Biochemist: The target is a bacterial antitoxin: MQTFTVNEAKTQFDELIDQVQREPILITRHNSVLGVMASGQDYQAMRVFFADRLQRTLTQSAKEARSRGLTEERLKQLMADEH

The starting nanobody, numbered sequentially along its chain, is: QVQLQESGGGLVQPGGSLRLSCAASGSFLFIVDEGWYRQTPGNQRELVATILFIGRTYYADSLKGRFTISRENAENTVYLQMNSLKPEDTAIYYCKYRVIDVGFRLEEYWGQGTQVTVSS

Backbone model:
Amino acid sequence: MQTFTVNEAKTQFDELIDQVQREPILITRHNSVLGVMASGQDYQAMRVFFADRLQRTLTQSAKEARSRGLTEERLKQLMADEH
Amino acid sequence: QVQLQESGGGLVQPGGSLRLSCAASGSFLFIVDEGWYRQTPGNQRELVATILFIGRTYYADSLKGRFTISRENAENTVYLQMNSLKPEDTAIYYCKYRVIDVGFRLEEYWGQGTQVTVSS
Repeated sequence: MQTFTVNEAKTQFDELIDQVQREPILITRHNSVLGVMASGQDYQAMRVFFADRLQRTLTQSAKEARSRGLTEERLKQLMADEH
Repeated sequence: QVQLQESGGGLVQPGGSLRLSCAASGSFLFIVDEGWYRQTPGNQRELVATILFIGRTYYADSLKGRFTISRENAENTVYLQMNSLKPEDTAIYYCKYRVIDVGFRLEEYWGQGTQVTVSS
């Protein structure tokens, strides 16, 4: 996946926009990741990826909580109490 | 820190197949992409294949669809399926991971390399 520094993004913005049509681009400063630029299409793919990763994390957390005595009924009660 | 464990290389006859694997372990926030590179003596490492976190794949033009990169997200493992192997595919194959570490820095890690030898 390509990277642009902040300075490259400023001075080569047209090239950045062209490359973004091909893949998401990381924006960096001194090797620190400041953000991601993506096409609308790749943004949707990123949403799917993060939603799937979140679902796996929630499933693992529920498995650990269940092994520590938290039941499905207690979890439903906690979520109902948010309202 | 991230550690990479490569496996699956070896000796194979022309027309044969191998599957390379590379598992990542250690601390990081996010894997940006995974890739496979190869190197012959006296030459620079060349890209074979890469897979982005969104699932998009890229291949070196010369491979004619003989190689397939894939990923197992739950195990942080990347694979290279190599089919219809030719003597010119003989090289050391390296996996590469690029990650965002816990300090939000972009870091890259290379495997130790695994030899693939294609000879009659």

Structural biologist: All structures and outcomes here are computed predictions about the binding interface, not measurements.

Biochemist: The first variant is D33Y+Y58M+I100R. In the nanobody, D33 hydrogen-bonds to the backbone of target M1, Y58 hydrogen-bonds to target E23, and I100 rests against target V33.

Structural biologist: Computed binding goes down sharply, and no reliable complex emerges. Losing polar anchors or putting charge beside valine could be responsible. The starting design remains the current lead.

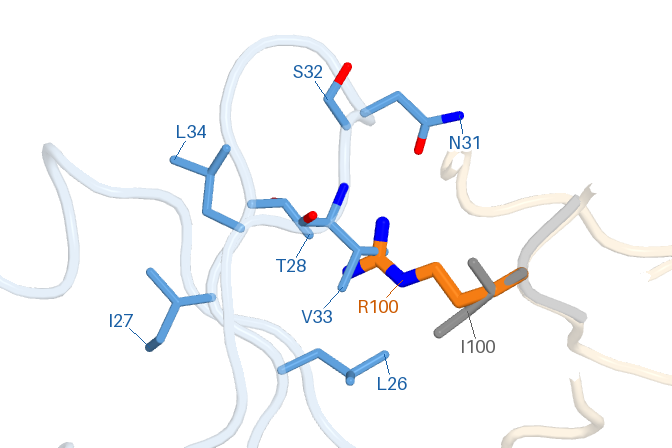
I100R overlaid on the starting pose near target L26 and V33, with the old side chain gray, the new one orange and target residues blue. These views use one predicted model apiece and draw its polar contacts as dashes; some don't hold up in repeat predictions, and the text doesn't count them.

Biochemist: What about F30W+R98Q? F30 in CDR1 touches target F49 and F50, while R98 in CDR3 hydrogen-bonds to target M1's backbone.

Structural biologist: It ranks higher and becomes the current lead. W30 lies against target V36 and F50, and Q98 keeps the hydrogen bond, which evidently needs no positive charge. The larger ring may cover more hydrophobic surface, but either substitution could explain the gain.

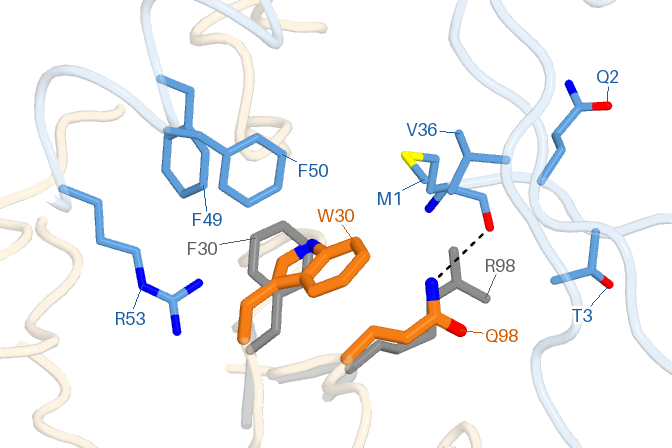
F30W+R98Q near target M1, V36, F49 and F50.

Biochemist: Next is F53L+L106F. F53 in CDR2 nestles among target M1, M46, F49 and F50. L106 in CDR3 touches target L26 and hydrogen-bonds through its backbone to target N31.

Structural biologist: The calculation strongly disfavors it and gives no dependable pose. Leucine may underfill the hydrophobic patch, or phenylalanine may crowd target L26.

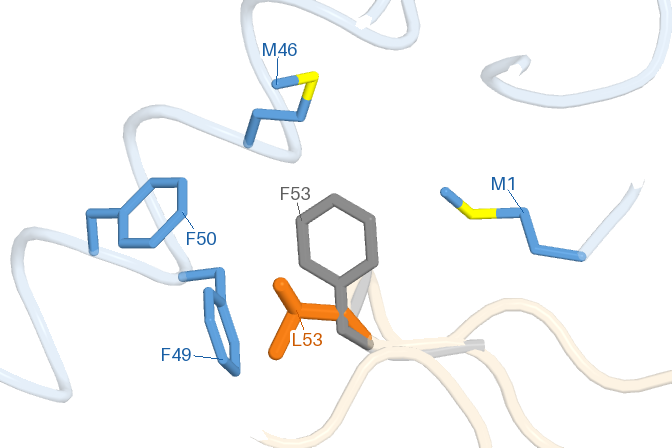
F53L overlaid on the earlier pose among target M1, M46, F49 and F50.

Biochemist: And W30F+L52N+Q98R? W30 touches target V36 and F50, L52 touches target M1 and E23, and Q98 bonds to target M1's backbone.

Structural biologist: That ranks far lower. F30 only grazes target F50 and R53, N52 keeps just target M1, and R98 adds a hydrogen bond to target T3. This amounts to the starting design plus L52N, so asparagine probably adds to the cost of undoing the earlier gain.

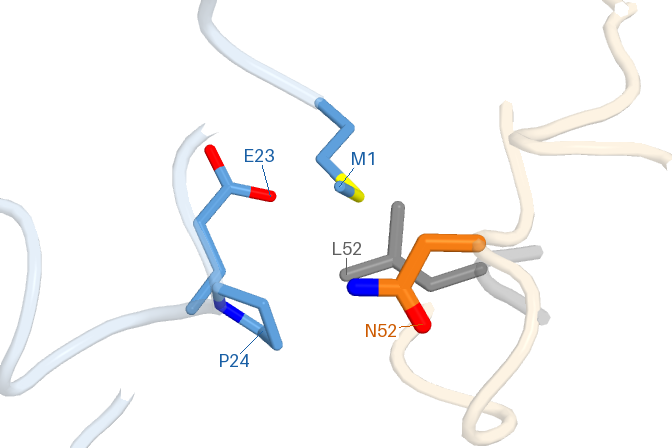
L52N beside target M1, E23 and P24.

Biochemist: D33F+L52G changes two nanobody residues touching target M1, with D33 also bonding to its backbone and L52 reaching target E23.

Structural biologist: Computed binding drops steeply, leaving the placement uncertain. Phenylalanine cannot make aspartate's hydrogen bond, and glycine has no side chain to cover the methionine, so both may contribute.

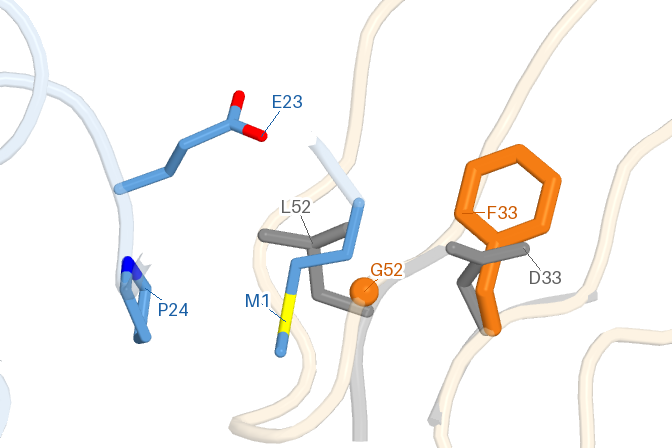
D33F+L52G overlaid on the earlier pose near target M1 and E23.

Biochemist: How about F53Y+R56Y+R105N? F53 occupies the hydrophobic patch. Nanobody R56 forms a salt bridge with target D42 and bonds to target R22's backbone. R105 bonds to target H30's backbone and touches N31.

Structural biologist: It is heavily disfavored, without a trustworthy structure. Tyrosine cannot supply the salt bridge, and a hydroxyl at 53 may be awkward to bury.

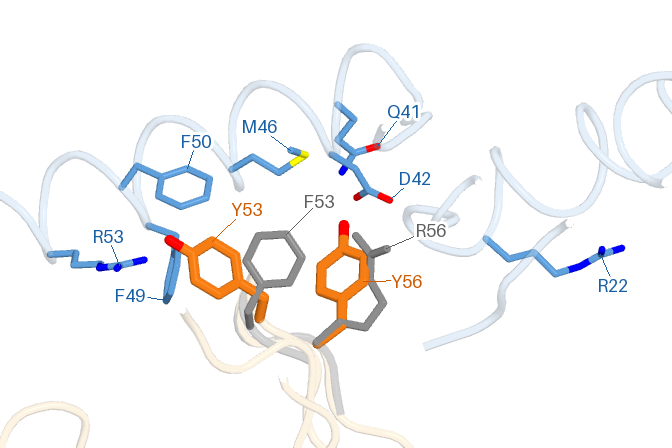
F53Y+R56Y overlaid on the earlier pose near target R22, D42, M46 and F49.

Biochemist: Then V32I+D33A, in CDR1. V32 only brushes target M1 and L26, while D33 touches and hydrogen-bonds to M1.

Structural biologist: It ranks much lower, and the model cannot settle on a pose. Like the other replacements of D33, alanine removes the carboxylate, which I suspect matters, though isoleucine could contribute.

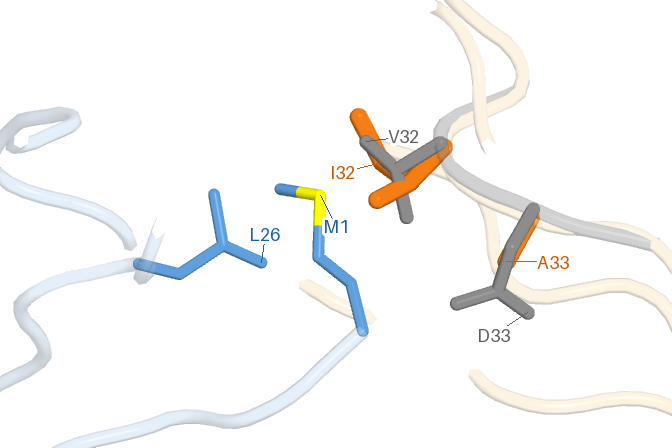
V32I+D33A overlaid on the earlier pose beside target M1 and L26.

Biochemist: What of F53L+R56D+L106D? These nanobody residues meet the target's hydrophobic patch, its D42, and its L26 and N31, respectively.

Structural biologist: Computed binding goes far down, with no credible arrangement. One new aspartate would face acidic target D42 and the other nonpolar target L26, both plausible penalties.

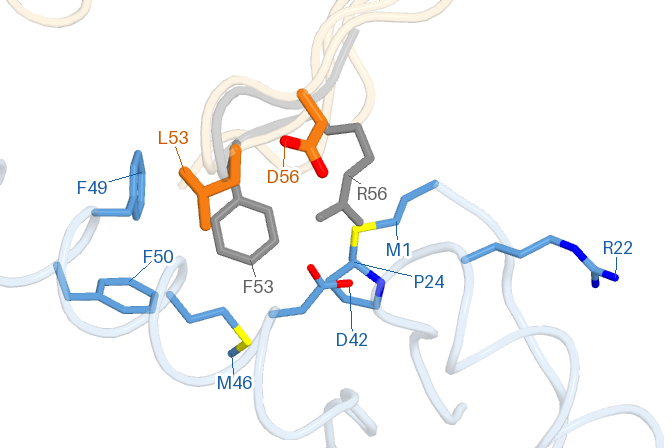
F53L+R56D overlaid on the earlier pose near target D42, M46 and F49.

Biochemist: Now F104A+R105H, in CDR3. F104 pairs backbone to backbone with target V33, and R105 contacts target H30 and N31.

Structural biologist: The ranking is essentially unchanged, so the current lead stays. A104 keeps the backbone bond, while H105 touches and hydrogen-bonds to target S32. The ring at 104 seems dispensable here, as fits a main-chain contact.

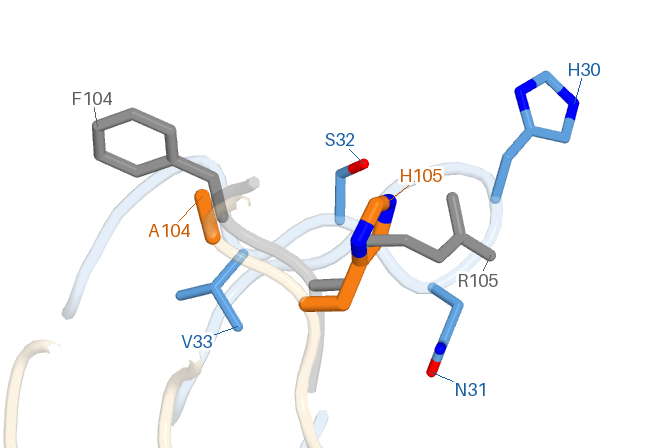
F104A+R105H along target H30, N31, S32 and V33.

Biochemist: And V32P+Y58K? V32 skims target M1 and L26, and Y58 hydrogen-bonds to target E23 and the backbone of R22.

Structural biologist: The calculation favors it, making it the current lead. P32 sits against target M1, while K58 has no lasting contact. Nanobody Q98, I100 and L106 gain contacts with target M1, L26 and V33, respectively. Proline may steady CDR1, although its effect isn't isolated.

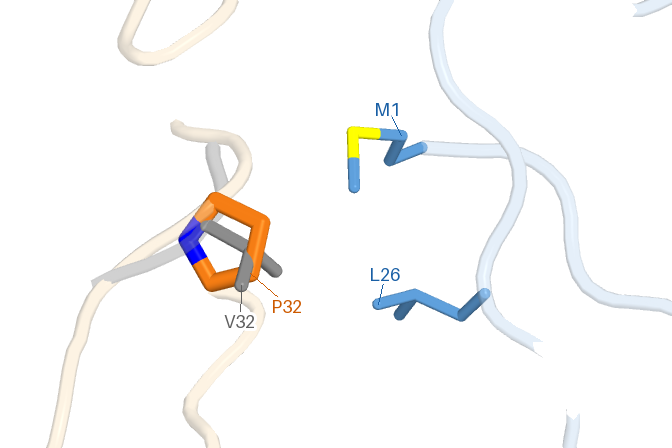
V32P beside target M1 and L26.

Biochemist: Next comes L29F+W30L+L52T. L29's backbone bonds to target R53, W30 touches target M1, V36 and F50, and L52 touches target M1 and E23.

Structural biologist: Computed binding goes up, and this becomes the current lead. F29 keeps the backbone bond and adds contact with target F50, L30 meets target F49 and F50, and T52 retains target M1. Nanobody R56 settles against target R22 and E23, though D33 now lies near that like-charged glutamate. Sharing the aromatic patch between positions 29 and 30 may fit better than relying on one tryptophan.

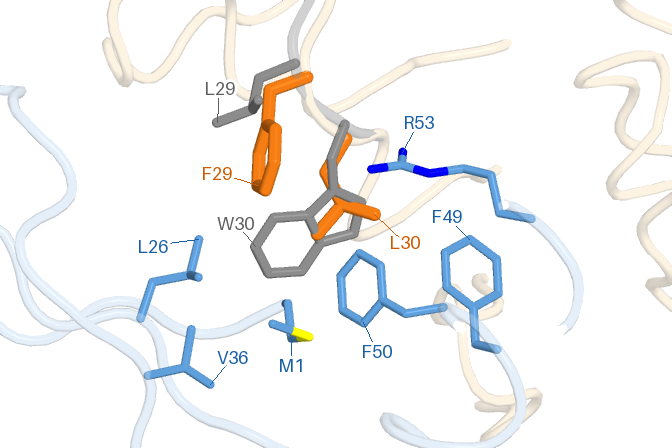
L29F+W30L near target F49, F50 and R53.

Biochemist: What about T52V+I54L, in CDR2? T52 touches target M1, and I54 lies against target P24, D42, A45 and M46.

Structural biologist: It ranks lower. L54 keeps the same partners, but V52 leaves target M1 and only grazes E23, and nanobody F53 loses target F50. Small changes in shape may shift the loop.

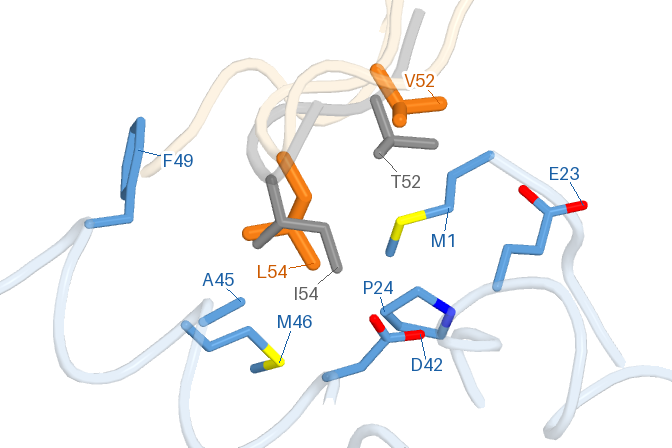
T52V+I54L near target M1, E23, P24 and M46.

Biochemist: Then F53V+R105K. F53 contacts target M1, M46, F49 and F50, while R105 now only brushes target N31.

Structural biologist: It is strongly disfavored. V53 keeps only target F49, and K105 hydrogen-bonds to target S32. Valine is probably too small to span the patch.

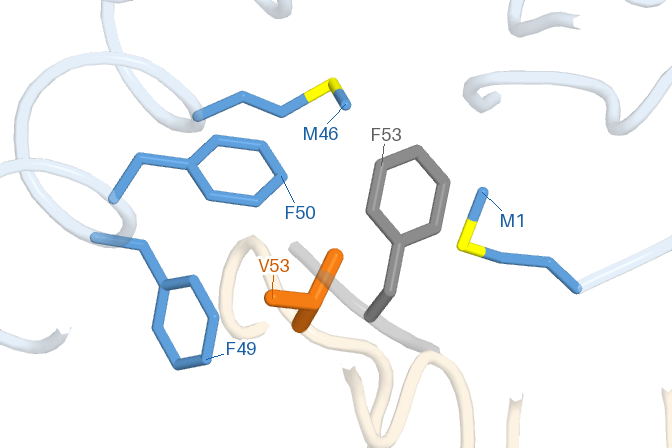
F53V among target M1, M46, F49 and F50.

Biochemist: And I54M+Q98I+L106Y? I54 sits between target P24 and the helix bearing M46, Q98 touches and bonds to target M1, and L106 contacts target L26, N31 and V33.

Structural biologist: Computed binding falls a long way, and the pose is unresolved. Isoleucine cannot make glutamine's side-chain hydrogen bond, and tyrosine may be too bulky at 106.

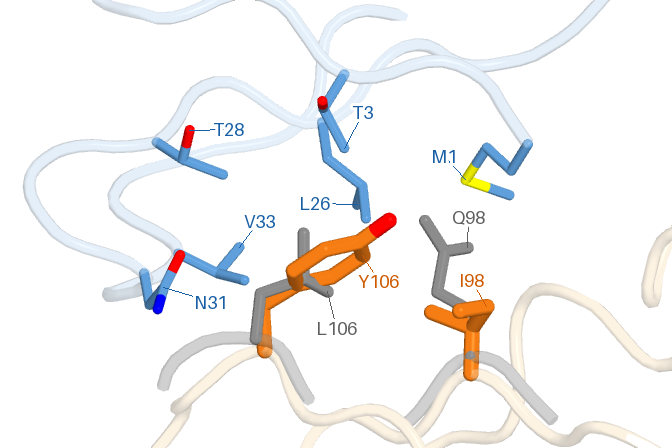
Q98I+L106Y near target M1, L26, N31 and V33.

Biochemist: How does P32L+F104N+E108S fare? P32 touches target M1, F104 makes its backbone bond with target V33, and E108 has no regular partner.

Structural biologist: It ranks far lower. L32 reaches target M1 and L26, N104 keeps the backbone pairing and adds another bond to target V33, and S108 stays unengaged. Nanobody Q98 and I100 lose some packing, but the contacts don't readily explain so large a drop.

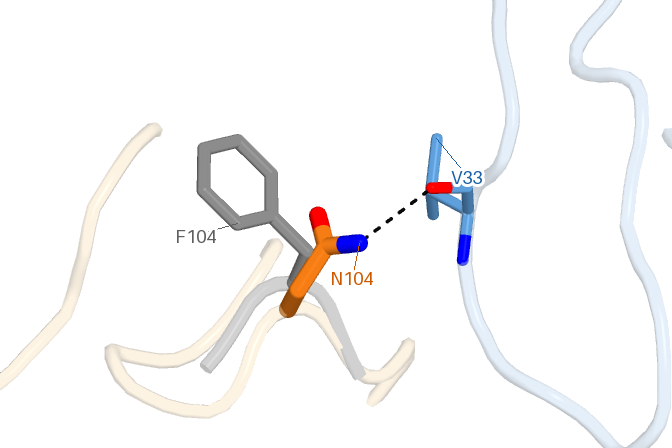
F104N beside target V33.

Biochemist: What about P32R+F104I, again replacing the partners of target M1 and V33?

Structural biologist: The calculation disfavors it by a wide margin and yields no convincing complex. Arginine may fit poorly beside methionine, or losing proline may loosen CDR1, but isoleucine could share the blame.

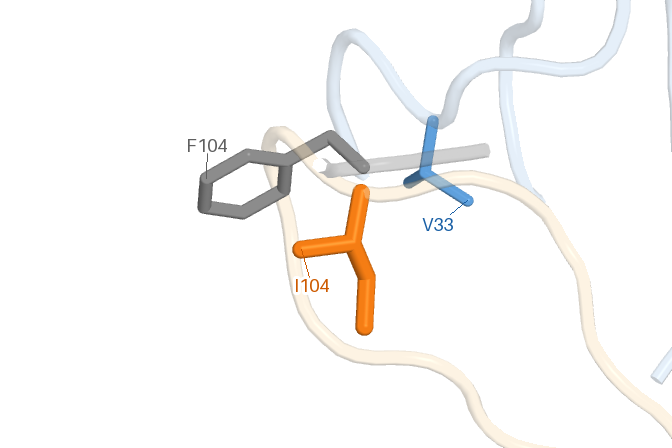
F104I beside target V33.

Biochemist: Which design ranks highest overall?

Structural biologist: The one carrying L29F+F30L+V32P+L52T+Y58K+R98Q, which ranks far above the start and has a confidently predicted interface: QVQLQESGGGLVQPGGSLRLSCAASGSFFLIPDEGWYRQTPGNQRELVATITFIGRTKYADSLKGRFTISRENAENTVYLQMNSLKPEDTAIYYCKYQVIDVGFRLEEYWGQGTQVTVSS

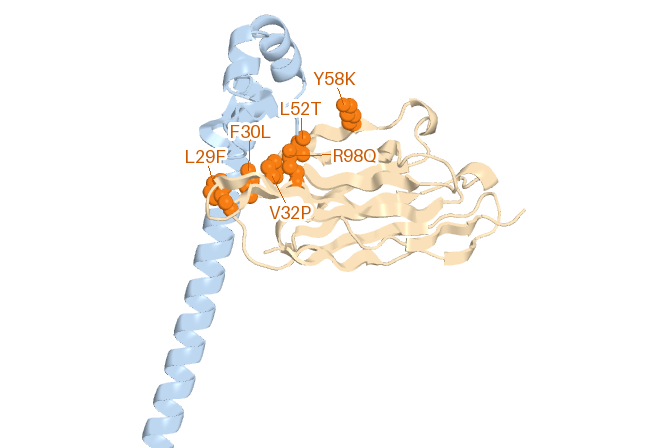
The final complex, with the target pale blue, the nanobody pale orange and side chains differing from the start as orange spheres.

Biochemist: So what does this target want from a binder?

Structural biologist: The predictions favor hydrophobic cover for target M46, F49 and F50, supplied by nanobody F29, L30, F53 and I54. Around target M1, they favor compact P32 and T52, with hydrogen-bonding side chains at D33 and Q98. Nanobody R56 provides a positive charge for target D42. In CDR3, aliphatic I100 and L106 cover target L26 and V33, while the backbones of 104 and 106 pair with target V33 and N31.

They argue against shrinking nanobody F53 or adding a hydroxyl to it, removing the carboxylate at 33 or the charge at 56, and putting rings or acid at 106. Every variant combines substitutions, so these preferences for single positions remain inferences.